# Nanobody variants against a DUF5076 domain-containing protein

The starting design is a nanobody (VHH) modelled against the helices and N-terminal loop of a DUF5076 domain-containing protein from Alphaproteobacteria. All structures and outcomes here are computational predictions, and none has been measured.

Target sequence: MSARPKIRLSRLRDIGWTHWNPIGLLEPGQNWEDISNADKYDGYLILVAGMVRNDIAEEEAIEYLMTIESEHMGLGRRSREAAEATIIAIQADDQLWNNG

Starting design: QVQLVETGGGLVQPGGSLRLSCTASGFSIKNFYYRWVRQAPGKGLEWLSGIRADGSMTTYADSVKGRFTISRDNAKNTLYLQMNSLQPDDTAVYFCAALDIQPLEDYYFSLLHQYWGQGTQVTVSS

Co-folded model of the target and the binder:
Amino acid sequence: MSARPKIRLSRLRDIGWTHWNPIGLLEPGQNWEDISNADKYDGYLILVAGMVRNDIAEEEAIEYLMTIESEHMGLGRRSREAAEATIIAIQADDQLWNNG
Amino acid sequence: QVQLVETGGGLVQPGGSLRLSCTASGFSIKNFYYRWVRQAPGKGLEWLSGIRADGSMTTYADSVKGRFTISRDNAKNTLYLQMNSLQPDDTAVYFCAALDIQPLEDYYFSLLHQYWGQGTQVTVSS
């Protein structure tokens, strides 16, 4: 078992609050750094980031986020665009993980 | 040491049902995301279904929605896949896998590791 990398939480939040934010919990001009519930999406984002790190297919990660939207947030089945953008951003961020 | 062992595979006729089990040992499984994946002969891995450790969230690939049901029994450290209406193209080795979810303790997160079982063969044939 290799050394444990750490995820850079601020980068993960930037991705999630920019691309996903399904409930829309930011007022115009706010950043997640400015709100008391900045951790709202952390558990979901960490799981899909872990999926991406473990080479789990995009379809599974996207379906996970869309199921959160419909089953936990009451939003119904929405377009996959936001969930897909979130997974793509996680894949593209070379600095997301501190590999030591 | 986490180990995952799949059981319940076998030969079944088209239209039949099987229930696969995946028993975890070595750790408490409450902090894991569990998944079922299969590999048909000559093909890559195909994701089927996932479930959170507390059973609160389940997901399914479109190809198995309505036919397969994922579930878990925390007291037995066991994950299940109920497979109904099986057809020849469901023939594959079926794997369970677990992604270790680390709890949030500060501004940084620990490694997420994935563990795999050895697989169980399911053959659907007339």

Numbering runs sequentially along each chain, without an antibody scheme. The binder's Tyr33 and Arg35 (CDR1) and Trp47 (framework) converge on target Glu60. In CDR2, Arg52, Met57 and Thr59 lie around target Tyr64, while CDR3 reaches from target Ile46 and Asn54 to the N-terminal loop. Each variant is built on and compared with the reference, the best design so far.

## 1. L111Y and H113Y

With L111Y and H113Y in CDR3, the modelled interface improves, and both are kept. Tyr111 gives up the leucine's contacts with target Arg4 and Pro5, while position 113 still only grazes target Asn54. Binder Tyr107 and Phe109, however, gain backbone hydrogen bonds to target Ile7 and Pro5, and Tyr107 meets target Ile46. The benefit probably comes from a better-seated loop, though neither mutation can be credited alone.

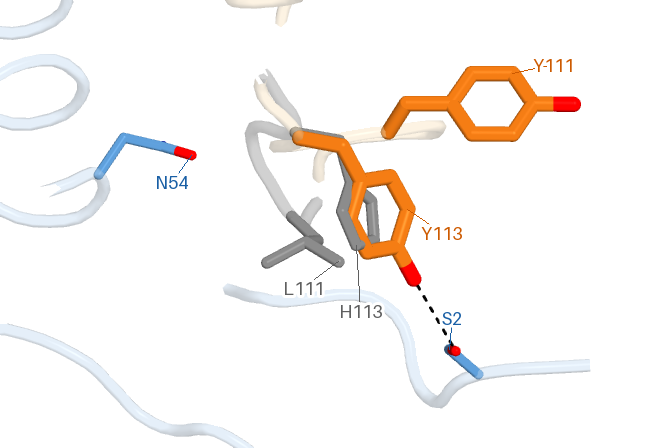
L111Y and H113Y near target Ser2 and Asn54, with the old binder laid onto the new pose, old side chains gray, new ones orange and target residues blue. These views use one predicted model apiece and draw its polar contacts as dashes; the text goes by what most predictions agree on, which may be fewer bonds.

## 2. P103G and D106N

The CDR3 pair P103G and D106N is predicted to destabilize the complex and is dropped. Faint contacts with target Ile46 and Lys6 disappear, and binder Tyr107 loses its hydrogen bond to target Ile7 and its contact with Ile46. Exchanging rigid proline for flexible glycine may loosen the loop.

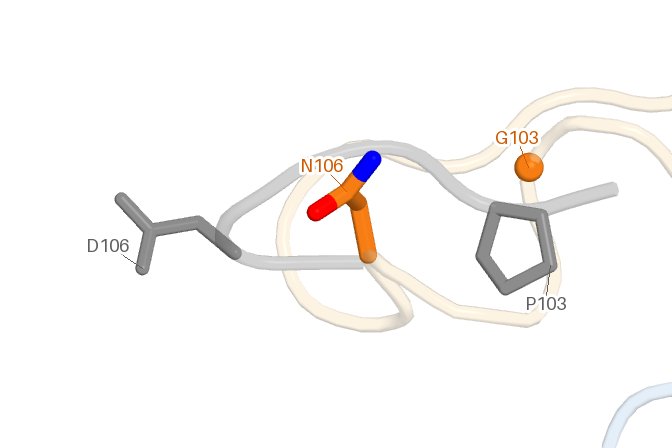
D106N and P103G, with the old binder laid onto the new pose and no target residue near enough to draw.

## 3. E105R and Y108D

After E105R and Y108D, the modelled interface deteriorates sharply, so the reference stands. Position 105 makes no lasting contact in either form. Asp108 loses the tyrosine's contact with target Lys6 despite their complementary charges, and its neighbors Tyr107 and Phe109 release target Ile46 and Pro5, suggesting a disturbance along the loop.

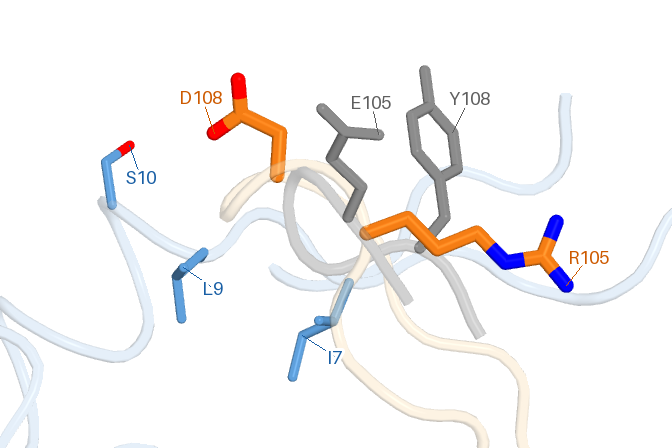
Y108D and E105R near target Ile7, Leu9 and Ser10, with the old binder laid onto the new pose.

## 4. Y33F and F109Y

Combining Y33F with F109Y is predicted to destabilize the complex strongly, and neither is kept. Phe33 still lies against target Leu47, Met51 and Tyr64 but lacks the hydroxyl that bonds to Glu60. Tyr109 withdraws from target Pro5, Ile46 and Trp97, and binder Tyr107 loses its backbone bond. Removing a hydroxyl from a polar site and adding one to a hydrophobic site could both be costly.

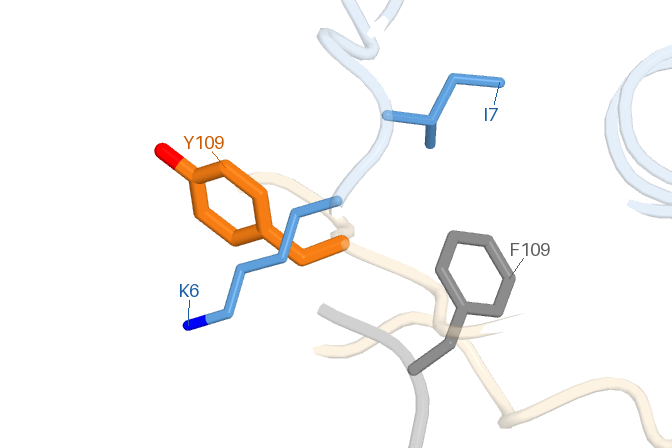
F109Y beside target Lys6 and Ile7, with the old binder laid onto the new pose.

## 5. M57I and Y111G

Together, M57I and Y111G are predicted to stabilize the complex, giving a new reference. Ile57 keeps the methionine's contacts with target Tyr64, Thr67 and Ile68 and adds His72. Gly111 sheds a ring that had no stable partner on the target, and neighboring Leu112 gains a backbone hydrogen bond to target Asn54. A closer CDR2 fit, more freedom in CDR3, or both may be responsible.

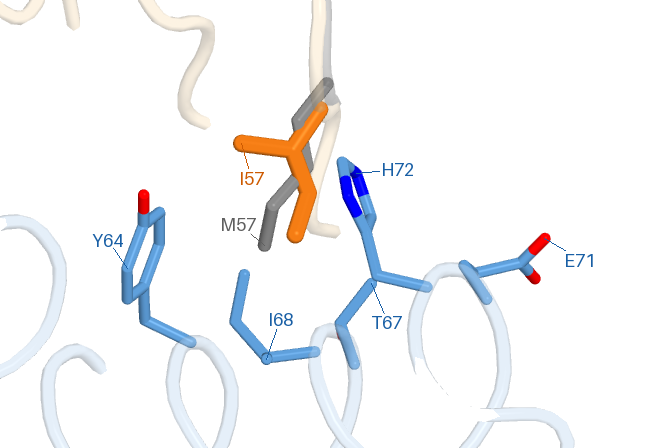
M57I among target Tyr64, Thr67, Ile68, Glu71 and His72.

## 6. S56D and Y108S

S56D with Y108S leaves the modelled interface essentially unchanged, and the reference is retained. Asp56 loses a backbone hydrogen bond to target His72, while Ser108 keeps contact with target Lys6 but not Arg4. The lost contacts appear dispensable, unless the mutations offset each other.

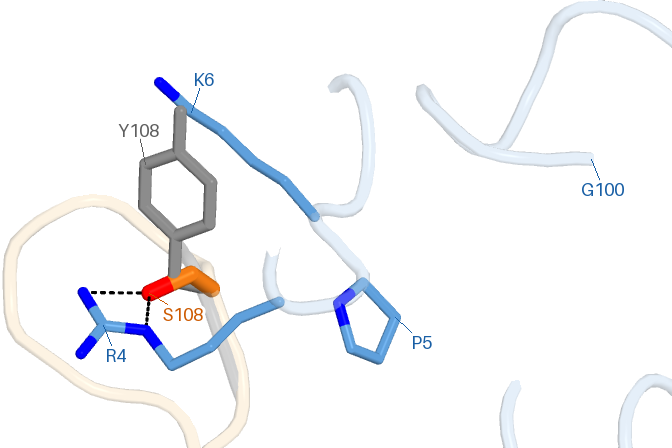
Y108S near target Arg4, Pro5 and Lys6.

## 7. L112D

With L112D alone, the modelled interface deteriorates, so leucine stays. Leu112 rests against target Pro5, Arg53 and Trp97 and makes a backbone hydrogen bond to Asn54, whereas aspartate merely brushes Asn54. The site seems to favor nonpolar surface over a short carboxylate, even with an arginine nearby.

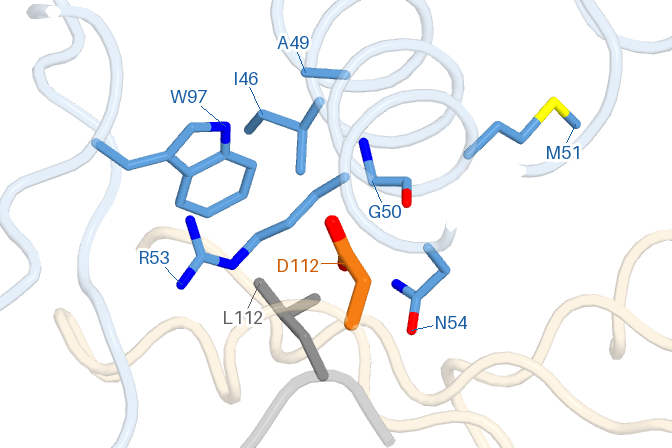
L112D near target Gly50, Arg53, Asn54 and Trp97.

## 8. T58V and L112E

T58V plus L112E is predicted to destabilize the complex and is set aside. Position 58 only skims target Thr67 either way. Glu112 reaches target Pro5 but loses Arg53, Trp97 and the bond to Asn54. Given the L112D result, the acid at 112 is the likelier cause.

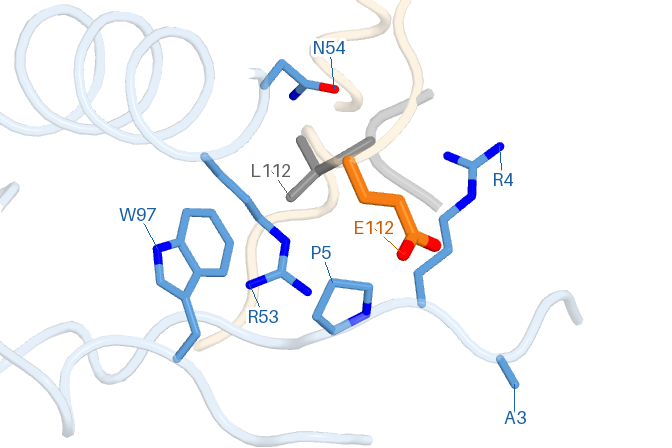
L112E near target Pro5, Arg53, Asn54 and Trp97.

## 9. T59R and F109R

When T59R and F109R are introduced, the modelled interface deteriorates severely, and both are rejected. The binder can no longer be placed reliably, so its new contacts are unknown. In the reference, Thr59 fits against target Glu63, Tyr64 and Thr67, and Phe109 against target Ile7, Ile46 and Trp97. Long, charged arginine could plausibly disrupt either site.

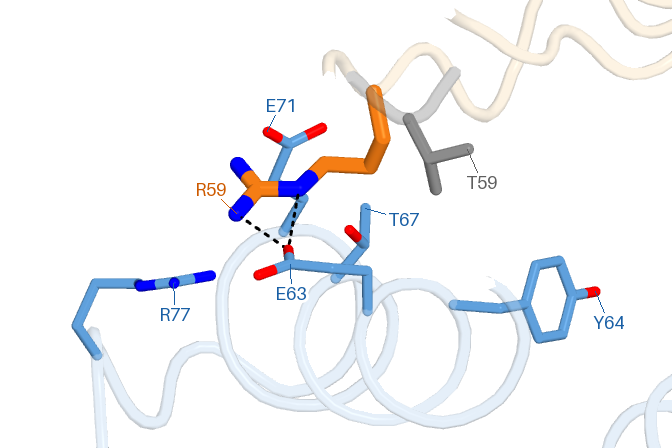
T59R with target Glu63, Tyr64, Thr67, Glu71 and Arg77.

## 10. Y33L and T58H

Y33L and T58H are predicted to destabilize the complex greatly and are not carried forward. The binding geometry becomes too uncertain to interpret. Leucine cannot reproduce the hydrogen bond from Tyr33 to target Glu60 and has no ring to cover target Leu47 and Met51. Binder Thr58 is peripheral, although a bulkier histidine there may also contribute.

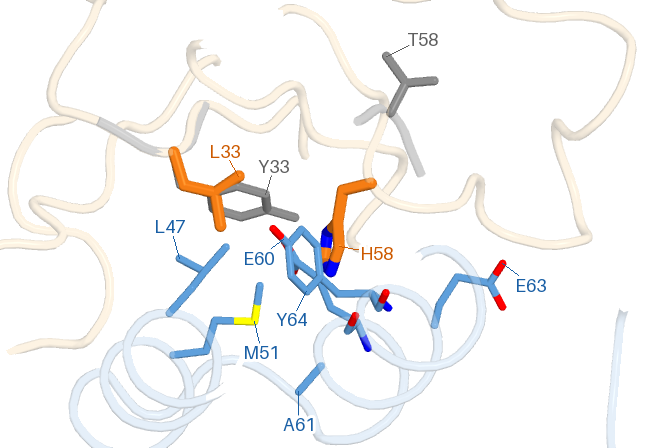
Y33L and T58H laid onto the earlier design's pose, near target Leu47, Met51, Glu60 and Tyr64.

## 11. I57W and L112Y

With I57W and L112Y, the modelled interface deteriorates markedly, leaving the reference in place. Trp57 gains target Leu47 but loses Thr67 and His72. Tyr112 shifts toward target Arg4, giving up Arg53, Trp97 and the bond to Asn54. Both rings may be too bulky for sites that accommodate branched aliphatic side chains.

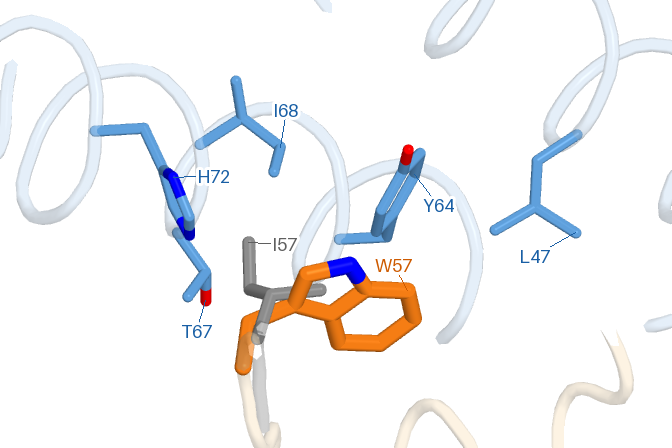
I57W among target Leu47, Tyr64, Thr67, Ile68 and His72.

## 12. I57M and T59G

In CDR2, I57M and T59G are predicted to destabilize the complex, and both are discarded. Returning to methionine loses target His72. Gly59, with no side chain, leaves target Glu63 and Tyr64 and scarcely reaches Thr67. Thinner coverage of this helix probably explains the result.

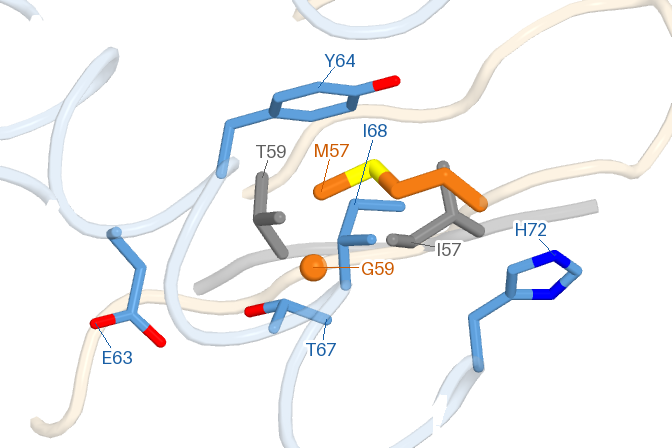
I57M and T59G along target Glu63, Tyr64, Thr67, Ile68 and His72.

## 13. L99F and F109Y

Pairing L99F with F109Y makes the modelled interface deteriorate steeply, so the reference holds. Phe99 retains the leucine's partners and adds target Ile56. Tyr109 stays against target Ile7, Ile46 and Trp97 but loses its backbone bond to Pro5, and CDR2 also sheds contacts. These modest changes do not fully explain so large an effect. F109Y is suspect, as in variant 4, but is not isolated in either.

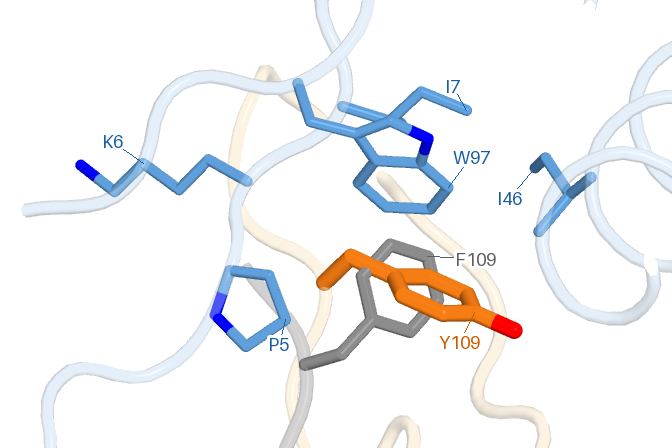
F109Y among target Pro5, Lys6, Ile7, Ile46 and Trp97.

## 14. R52T

On its own, R52T in CDR2 is predicted to stabilize the complex, and this variant becomes the reference. Arg52 presses against target Leu47 and Tyr64, which threonine only lightly reaches, so added contact does not explain the gain. It may come from removing a bulky, charged group from a largely hydrophobic surface.

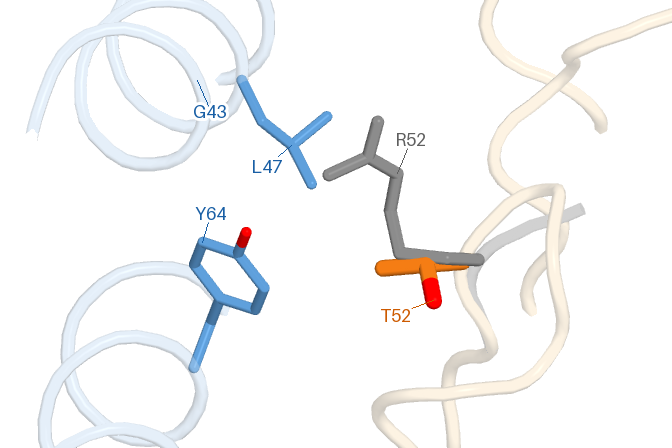
R52T beside target Gly43, Leu47 and Tyr64.

## 15. I101T and Y107K

Following I101T and Y107K, the modelled interface deteriorates, and neither is adopted. Thr101 loses most of the isoleucine's contact with target Ile46 and Leu47. Lys107 gives up target Leu9, Ile46 and the backbone bond to Ile7, and binder Phe109 loosens too. Polar side chains appear poorly suited to this hydrophobic patch.

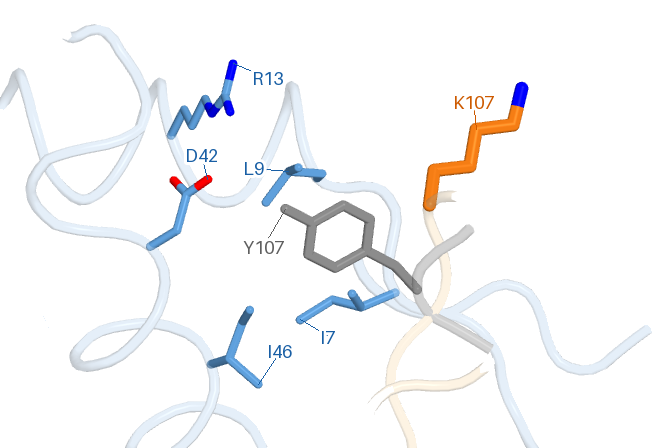
Y107K near target Ile7, Leu9, Arg13, Asp42 and Ile46.

## 16. R35H and Y108N

R35H together with Y108N is predicted to destabilize the complex severely and is dropped. No dependable binding arrangement emerges. Histidine is shorter than arginine and mostly neutral, so it is unlikely to preserve the salt bridge to target Glu60. Since position 108 tolerates serine in variant 6, R35H is the more probable cause.

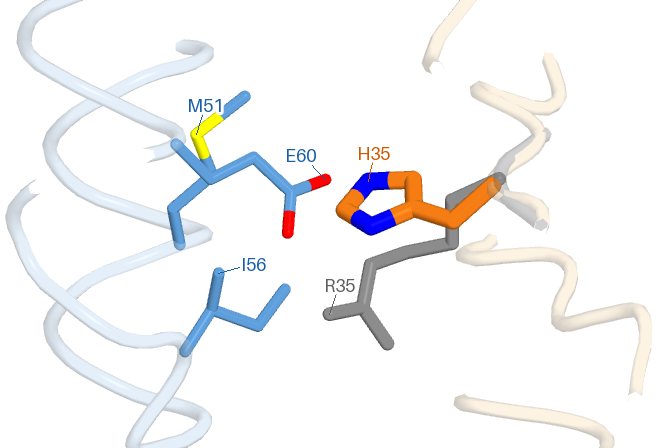
R35H laid onto the earlier design's pose, near target Met51, Ile56 and Glu60.

## 17. R35Y and Y107L

With R35Y and Y107L, the modelled interface deteriorates greatly, and the reference is unchanged. Tyr35 still touches target Ile56 and Glu60 but cannot form a salt bridge. Leu107 keeps the backbone bond to target Ile7 and contact with Leu9 while losing Ile46. The missing charge probably matters, though both mutations may contribute.

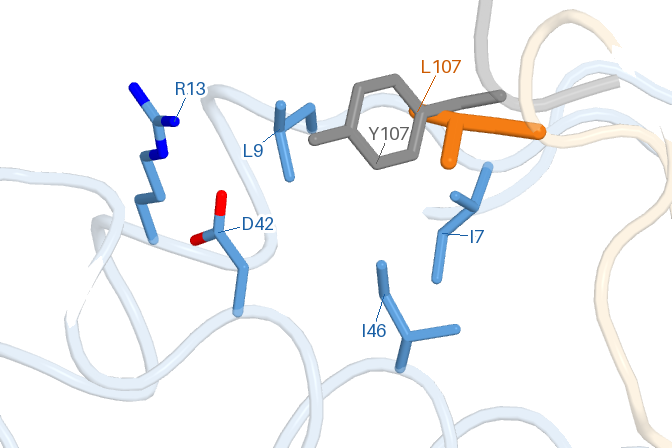
Y107L near target Ile7, Leu9, Arg13, Asp42 and Ile46.

## 18. R35K and L104F

R35K and L104F are predicted to destabilize the complex and are not retained. Lys35 preserves the salt bridge to target Glu60 but loses Ile56, while Phe104 meets target Arg4 as leucine does. Binder Tyr33 and Leu99 also lose target Leu47 and Met51, respectively. Arginine's shape may therefore matter alongside its charge, although an effect of L104F cannot be excluded.

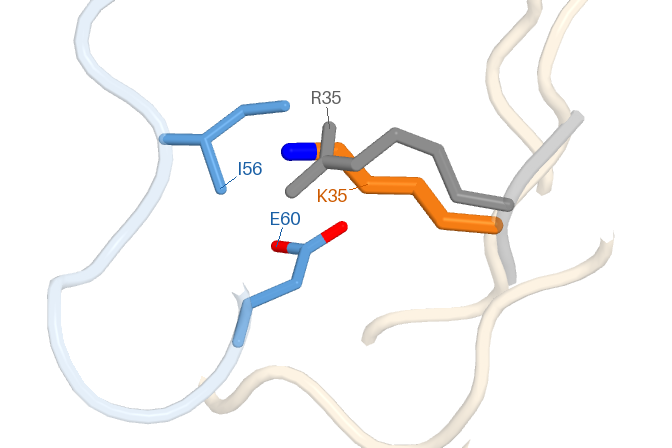
R35K beside target Ile56 and Glu60.

## The final design and what the target favors

The best design is variant 14, whose modelled interface is confidently predicted and greatly improved over the start. It carries R52T, M57I, L111G (by way of tyrosine) and H113Y.

Final sequence: QVQLVETGGGLVQPGGSLRLSCTASGFSIKNFYYRWVRQAPGKGLEWLSGITADGSITTYADSVKGRFTISRDNAKNTLYLQMNSLQPDDTAVYFCAALDIQPLEDYYFSGLYQYWGQGTQVTVSS

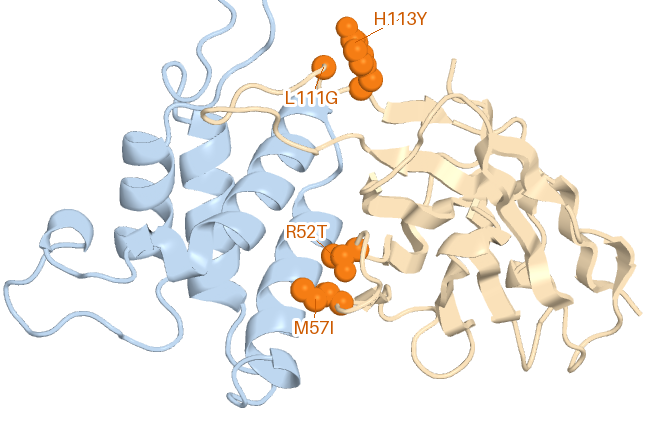
The whole final complex, with the target pale blue, the binder pale orange and side chains that differ from the start as orange spheres.

The predictions favor a polar anchor around target Glu60, built from a salt bridge with binder Arg35 and hydrogen bonds from Tyr33 and Trp47. Around target Tyr64, they prefer compact CDR2 side chains: Thr52, Ile57 and Thr59.

In CDR3, they favor hydrophobic coverage. Binder Leu99 and Ile101 lie along the target helix from Ile46 to Asn54, and Leu112 sits against target Pro5, Arg53 and Trp97. Binder Tyr107 and Phe109 cover target Ile7 and Ile46 while their backbones pair with the N-terminal loop. Binder position 108 appears more tolerant, and 111 needs no side chain.

The predictions argue against replacing Tyr33 or Arg35, placing an acid at 112, making the hydrophobic CDR3 positions more polar, or crowding 57, 99 and 112 with aromatic rings. Only R52T and L112D are tested alone, so the other preferences are inferred from paired mutations and modelled contacts.